A phenylalanine stands out on one helix of this target, a large aromatic ring among leucine, valine and lysine neighbors. It belongs to a SWIM-type domain-containing protein from Pseudovibrio exalbescens, and the binder being fitted to it is a nanobody.

Target sequence: MPSFTFDLKPQNERQQRVHVVYGPGTFSMICSCGSRTVCRHMVSLLAAETEQLTSNNAQELEMVVAQFKAEVVPVYQQQVKDEEIA

Starting nanobody: QVQLQESGGGLVQAGGSLRLSCAASGSTLSNYYVGWYRQAPGKEREQVAGILSRAVIYYADSVKGRFTISRDNDTVYLQMNSLKPEDTAVYYCAAALLDGTIRRPTPVYWGQGTQVTVSS

Every structure and effect here comes from a computed estimate of how the two proteins fit, not from measurement. Numbering is sequential along each chain rather than by an antibody scheme, and the nanobody's variable loops are CDR1, CDR2 and CDR3. Each trial makes one or more swaps in the parent, the best nanobody so far.

In CDR2, L52 rests against target L46 and that phenylalanine, F68. What does L52N do?

Prediction: The swap comes out far behind, with no reliable placement on the target. Asparagine is close to leucine in size but polar, and these greasy neighbors probably offer its amide no hydrogen bond partner.

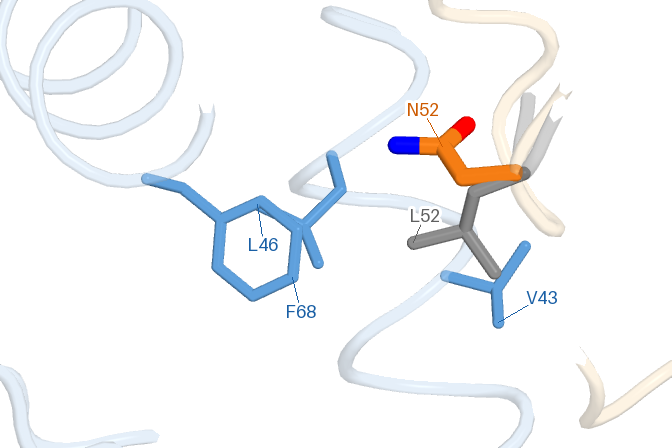
L52N overlaid on the parent's pose near target V43, L46 and F68, with the old side chain gray, the new one orange and target residues blue. In every panel, a dashed line is a polar contact in that particular model; the text follows the consensus of the predictions, so the two can differ.

What if the same leucine, lying against target L46 and F68, becomes aromatic through L52F?

Prediction: It underperforms in silico. The ring keeps target L46 but loses F68, and the binder's R54 and V56 each give up some packing. Being hydrophobic seems insufficient here, with leucine's shape the better fit.

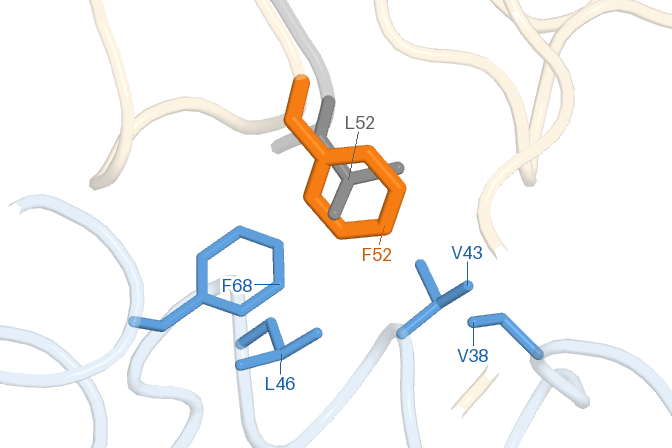
L52F beside target V38, V43, L46 and F68.

Also in CDR2, V56 touches target L46, F68 and K69. How does V56D fare?

Prediction: The calculation strongly disfavors it and finds no dependable complex. Aspartate could in principle pair with target K69, but stripping water from a charge beside the hydrophobic residues likely costs more.

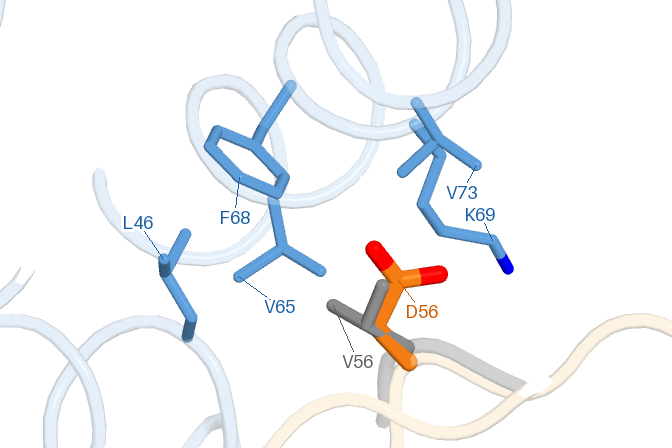
V56D overlaid on the parent's pose near target L46, F68 and K69.

Near the end of CDR3, V108 leans on target V80 and E83. What follows from V108A?

Prediction: This variant falls behind the parent. Alanine still reaches target V80, and a backbone hydrogen bond replaces the packing against E83. New contacts appear elsewhere, including binder Y33 with target Q77, but apparently they do not repay the lost hydrophobic surface.

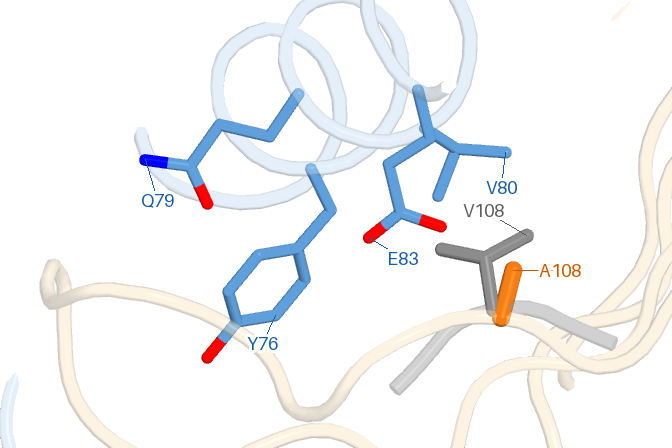
V108A with target Y76, Q79, V80 and E83.

How does V56M, a longer and flexible hydrophobic side chain, do in valine's place against target L46, F68 and K69?

Prediction: It underperforms badly, and its position on the target is uncertain. Since methionine is uncharged, the trouble at this position may involve shape as well as polarity.

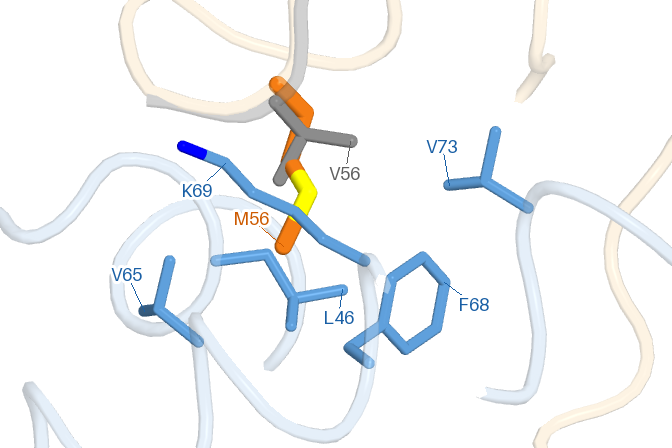
V56M among target L46, V65, F68 and K69.

S53 in CDR2 hydrogen bonds to the backbone of target L46 and touches A47. What does the extra methyl group of S53T change?

Prediction: The swap comes out ahead and joins the parent. Threonine retains the hydrogen bond and now lies against target V43 and L46 as well as A47, though binder L52 loses touch with target L46. The methyl probably fills a little space without disturbing the hydroxyl's job.

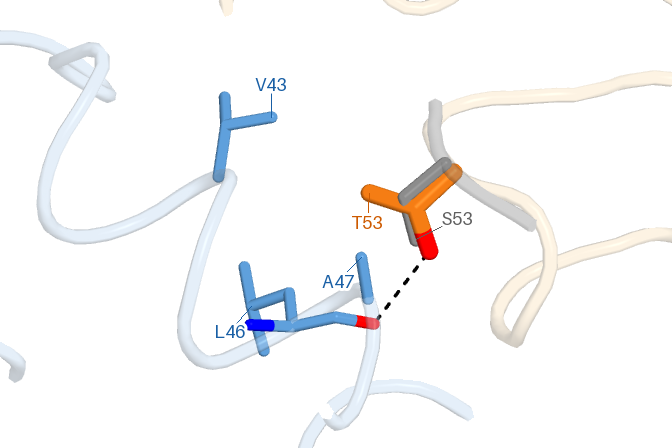
S53T next to target V43, L46 and A47.

In this parent, V56 contacts target F68 and K69. What happens with V56Y?

Prediction: Tyrosine is heavily disfavored, and no convincing arrangement emerges. With charged, flexible and aromatic replacements all far behind, the position appears to suit a compact, branched hydrophobic residue.

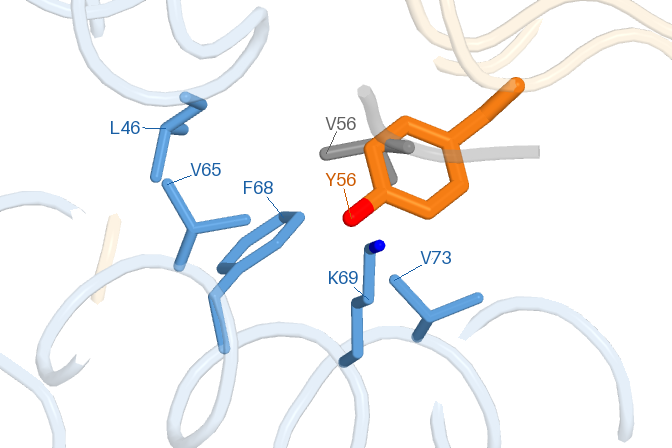
V56Y near target L46, F68, K69 and V73.

Over in CDR1, N31 sits against target V43. Does N31Y make a difference?

Prediction: It finishes about level, so the parent keeps asparagine. Tyrosine adds contact with target R40, while the binder's framework R45 loses its salt bridge to target E84 and binder T101 leaves target S28. Gains and losses may simply cancel.

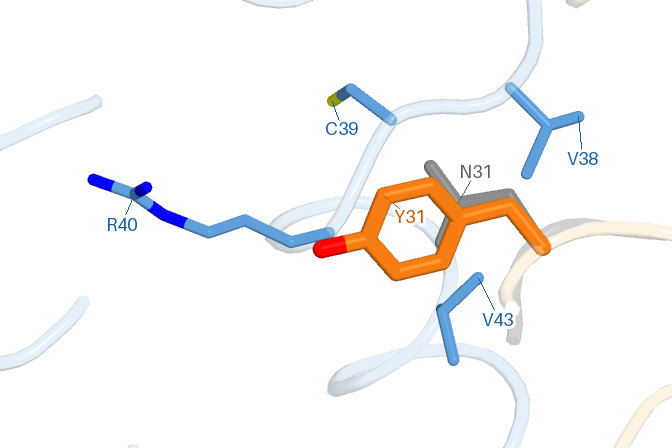
N31Y with target V38, C39, R40 and V43.

N31 touches target V43, and L97 in CDR3 touches target T37. How does N31F + L97M compare?

Prediction: The pair underperforms in silico. F31 meets target C39 and V43, but M97 finds no lasting contact, and neighboring L98 loses its backbone hydrogen bond to target V38. A loosened CDR3 is a plausible cause, although neither swap is tested alone.

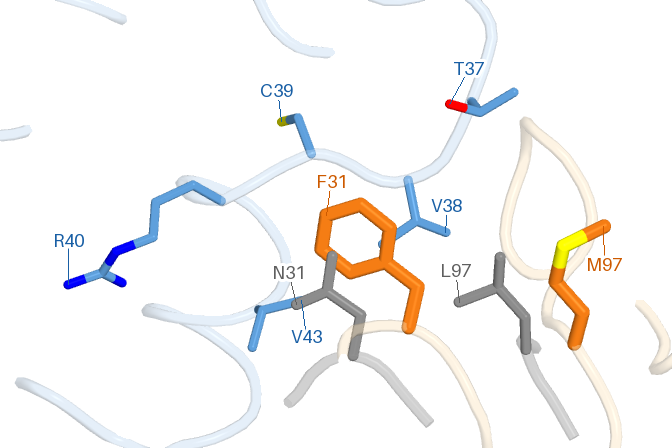
N31F + L97M beside target T37, V38, C39 and V43.

T53 nestles against target V43, L46 and A47, hydrogen bonding to the L46 backbone. What does T53W bring?

Prediction: A large drop behind the parent, with no trustworthy pose. Tryptophan lacks the hydroxyl and is probably too bulky for a spot so close to the target's backbone.

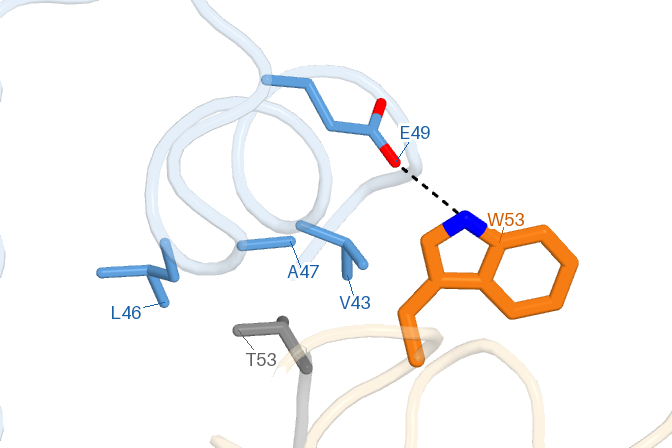
T53W near target V43, L46, A47 and E49.

That threonine holds target V43, L46 and A47, whereas R104 in CDR3 has no consistent partner. What about T53E + R104A?

Prediction: The calculation strongly disfavors the combination and cannot settle on a complex. Glutamate cannot donate a hydrogen bond as threonine can, and it brings charge to a nonpolar patch. That could explain the result, but removing the arginine may contribute.

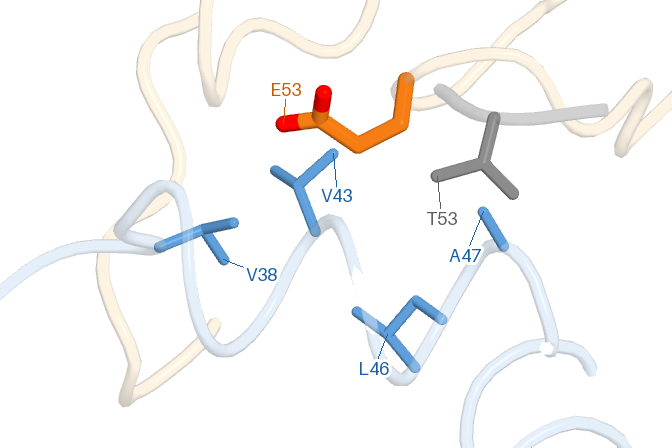
T53E overlaid on the parent's pose near target V43, L46 and A47.

Y33 in CDR1 lies on target V73. Where does Y33E land?

Prediction: Far behind, without a credible docked structure. Trading a broad ring for a carboxylate likely removes useful cover from the target's valine and leaves a charge in an unwelcoming place.

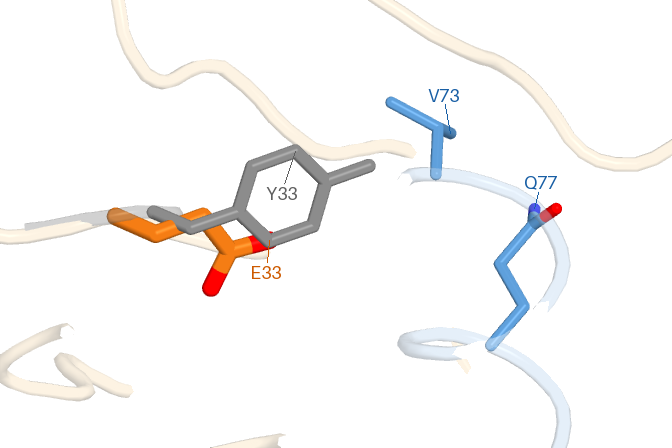
Y33E with target V73 and Q77.

G100 in CDR3 pairs backbone to backbone with M29 on a target strand. What happens when G100Y gives it a side chain?

Prediction: The variant underperforms. It preserves that hydrogen bond and adds packing against target M29, R36, T37 and M42, yet the backbone bond from binder L98 to target V38 disappears, as does the salt bridge from binder R45 to target E84. Making room for the ring seems to displace more valuable interactions.

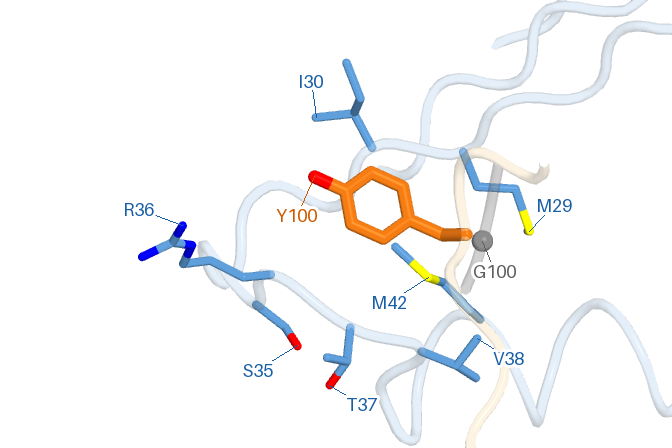
G100Y among target M29, R36, T37 and M42.

T106 in CDR3 uses only its backbone to hydrogen bond with target Q79. Does T106I matter?

Prediction: It outperforms the parent in silico and is carried forward alongside S53T. The backbone bond stays, and isoleucine now reaches target Y76. Added hydrophobic contact, with nothing given up, is the likely benefit.

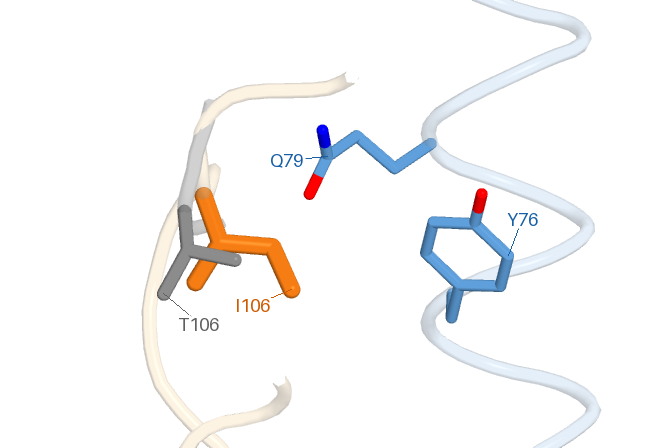
T106I beside target Y76 and Q79.

At the base of CDR3, A94 only grazes target Y76. Farther along, I102 contacts target T26, F27, E71, V72 and V75 and shares a backbone hydrogen bond with F27. What comes of enlarging both with A94L + I102F?

Prediction: The design comes out far behind. L94 reaches target V80, while F102 keeps F27 and V72 but shifts toward M29, V38, L46 and F68, losing the backbone bond. Binder Y33 and Q47 also lose interactions with the target's helical surface. The extra bulk appears to rearrange the interface, though the share owed to each swap is unknown.

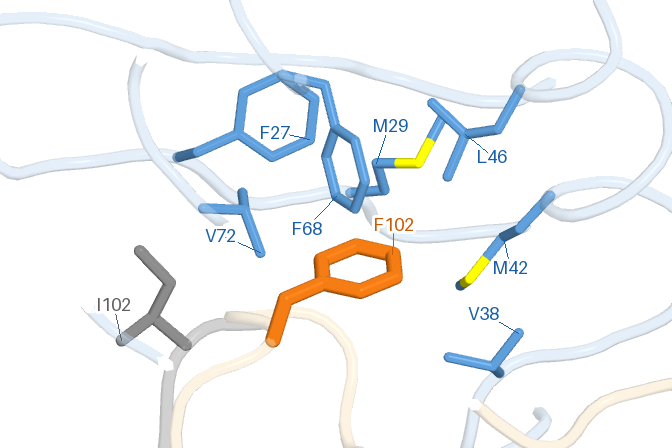
I102F, with the parent overlaid on the new pose, near target F27, M29, F68 and V72.

A55 in CDR2 touches target A47, and L98 in CDR3 rests on target F68 and Y76 while bonding to the V38 backbone. How does A55S + L98Y turn out?

Prediction: It is sharply disfavored, leaving the binding geometry unresolved. Tyrosine may crowd the target's aromatic rings, or serine may suit the target's alanine poorly. This trial cannot separate the two.

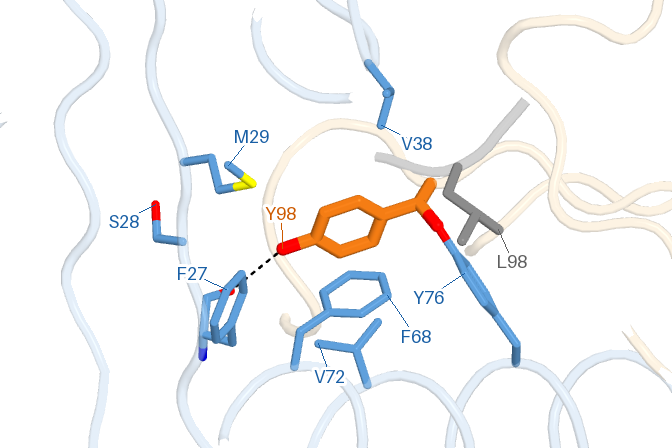
L98Y among target V38, F68, V72 and Y76.

G100 bonds to the backbone of target M29, and its CDR3 neighbor T101 both touches and hydrogen bonds to target S28. What is the effect of G100E + T101D?

Prediction: The pair underperforms by a wide margin. E100 keeps the backbone bond and lies along target M29 and M42, but D101 merely brushes F27 and S28. Adjacent negative charges may be hard to accommodate against this partly hydrophobic strand, especially with the S28 hydrogen bond gone.

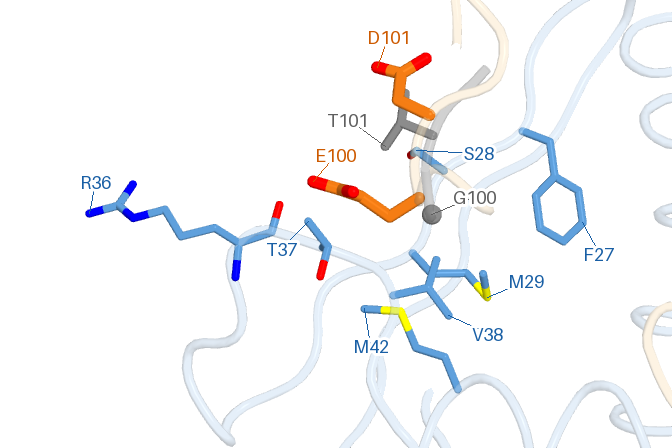
G100E + T101D with target F27, S28, M29 and M42.

T53 engages target V43, L46 and A47, while P105 in CDR3 makes only glancing contact with target Q79 and E83. What does T53N + P105Q yield?

Prediction: It trails the parent by a long way, and no firm pose is found. Asparagine can donate a hydrogen bond but may not match threonine's reach and packing. The glutamine could also play a part.

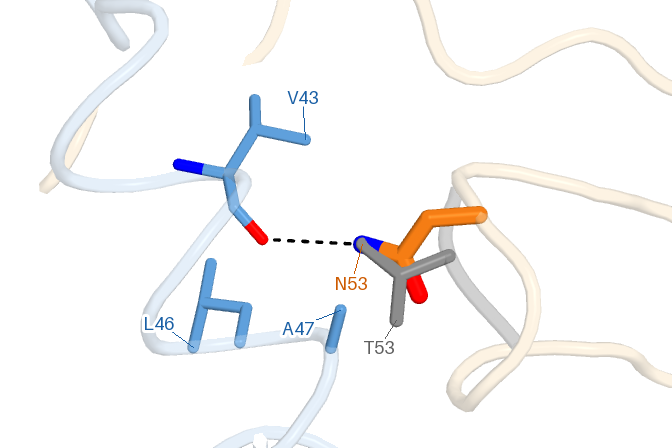
T53N next to target V43, L46 and A47.

A55 rests on target A47, and P105 skims target Q79 and E83. How does A55M + P105G do?

Prediction: The calculation favors it, and both swaps enter the parent. M55 stays on target A47, and the G105 backbone now hydrogen bonds to target Q79. Binder R45 gains a backbone bond to target E84. Against that, binder T53 and R54 lose some packing, and binder R103 approaches the similarly charged target R36. Glycine may free the loop to settle against the helix, but neither swap can claim the gain alone.

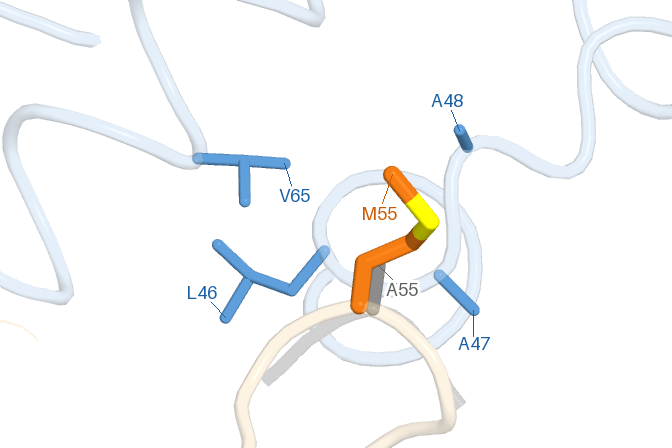
A55M near target L46, A47, A48 and V65.

The best design overall carries S53T + A55M + P105G + T106I. It comes out far ahead of the starting nanobody in the prediction, with a confidently modelled interface.

Final nanobody: QVQLQESGGGLVQAGGSLRLSCAASGSTLSNYYVGWYRQAPGKEREQVAGILTRMVIYYADSVKGRFTISRDNDTVYLQMNSLKPEDTAVYYCAAALLDGTIRRGIPVYWGQGTQVTVSS

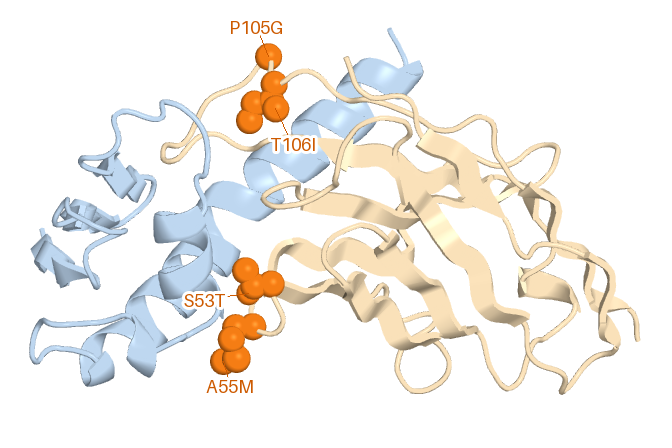
The whole final complex, with the target pale blue, the binder pale orange and side chains that differ from the start as orange spheres.

So what does this target want? Around its L46, A47 and F68, the predictions favor a closely fitted CDR2: leucine at binder position 52, compact valine at 56, and a small hydroxyl-bearing residue at 53, with threonine ahead of serine. Methionine is accommodated at 55, at least together with glycine at 105. In CDR1, they favor tyrosine over an acid at 33, facing target V73, while 31 takes asparagine or tyrosine about equally.

In CDR3, the favored designs keep L98 against target F68 and Y76, I102 between the target's strand and helix, and the backbone bonds from binder L98 and G100 to target V38 and M29. Farther along, they have glycine at 105 and isoleucine at 106, both offering their backbones to target Q79, and valine rather than alanine at 108. The binder's framework Y37, R45, Q47 and W110 complete the modelled interface along target Q77, V80 and E84, though no trial varies them.

The predictions argue against placing acids on the hydrophobic patches, putting large rings at binder positions 52, 53, 56 or 100, and trading backbone hydrogen bonds for extra side chain contact. They favor modest changes that add packing or a hydrogen bond while leaving the backbone pairing in place.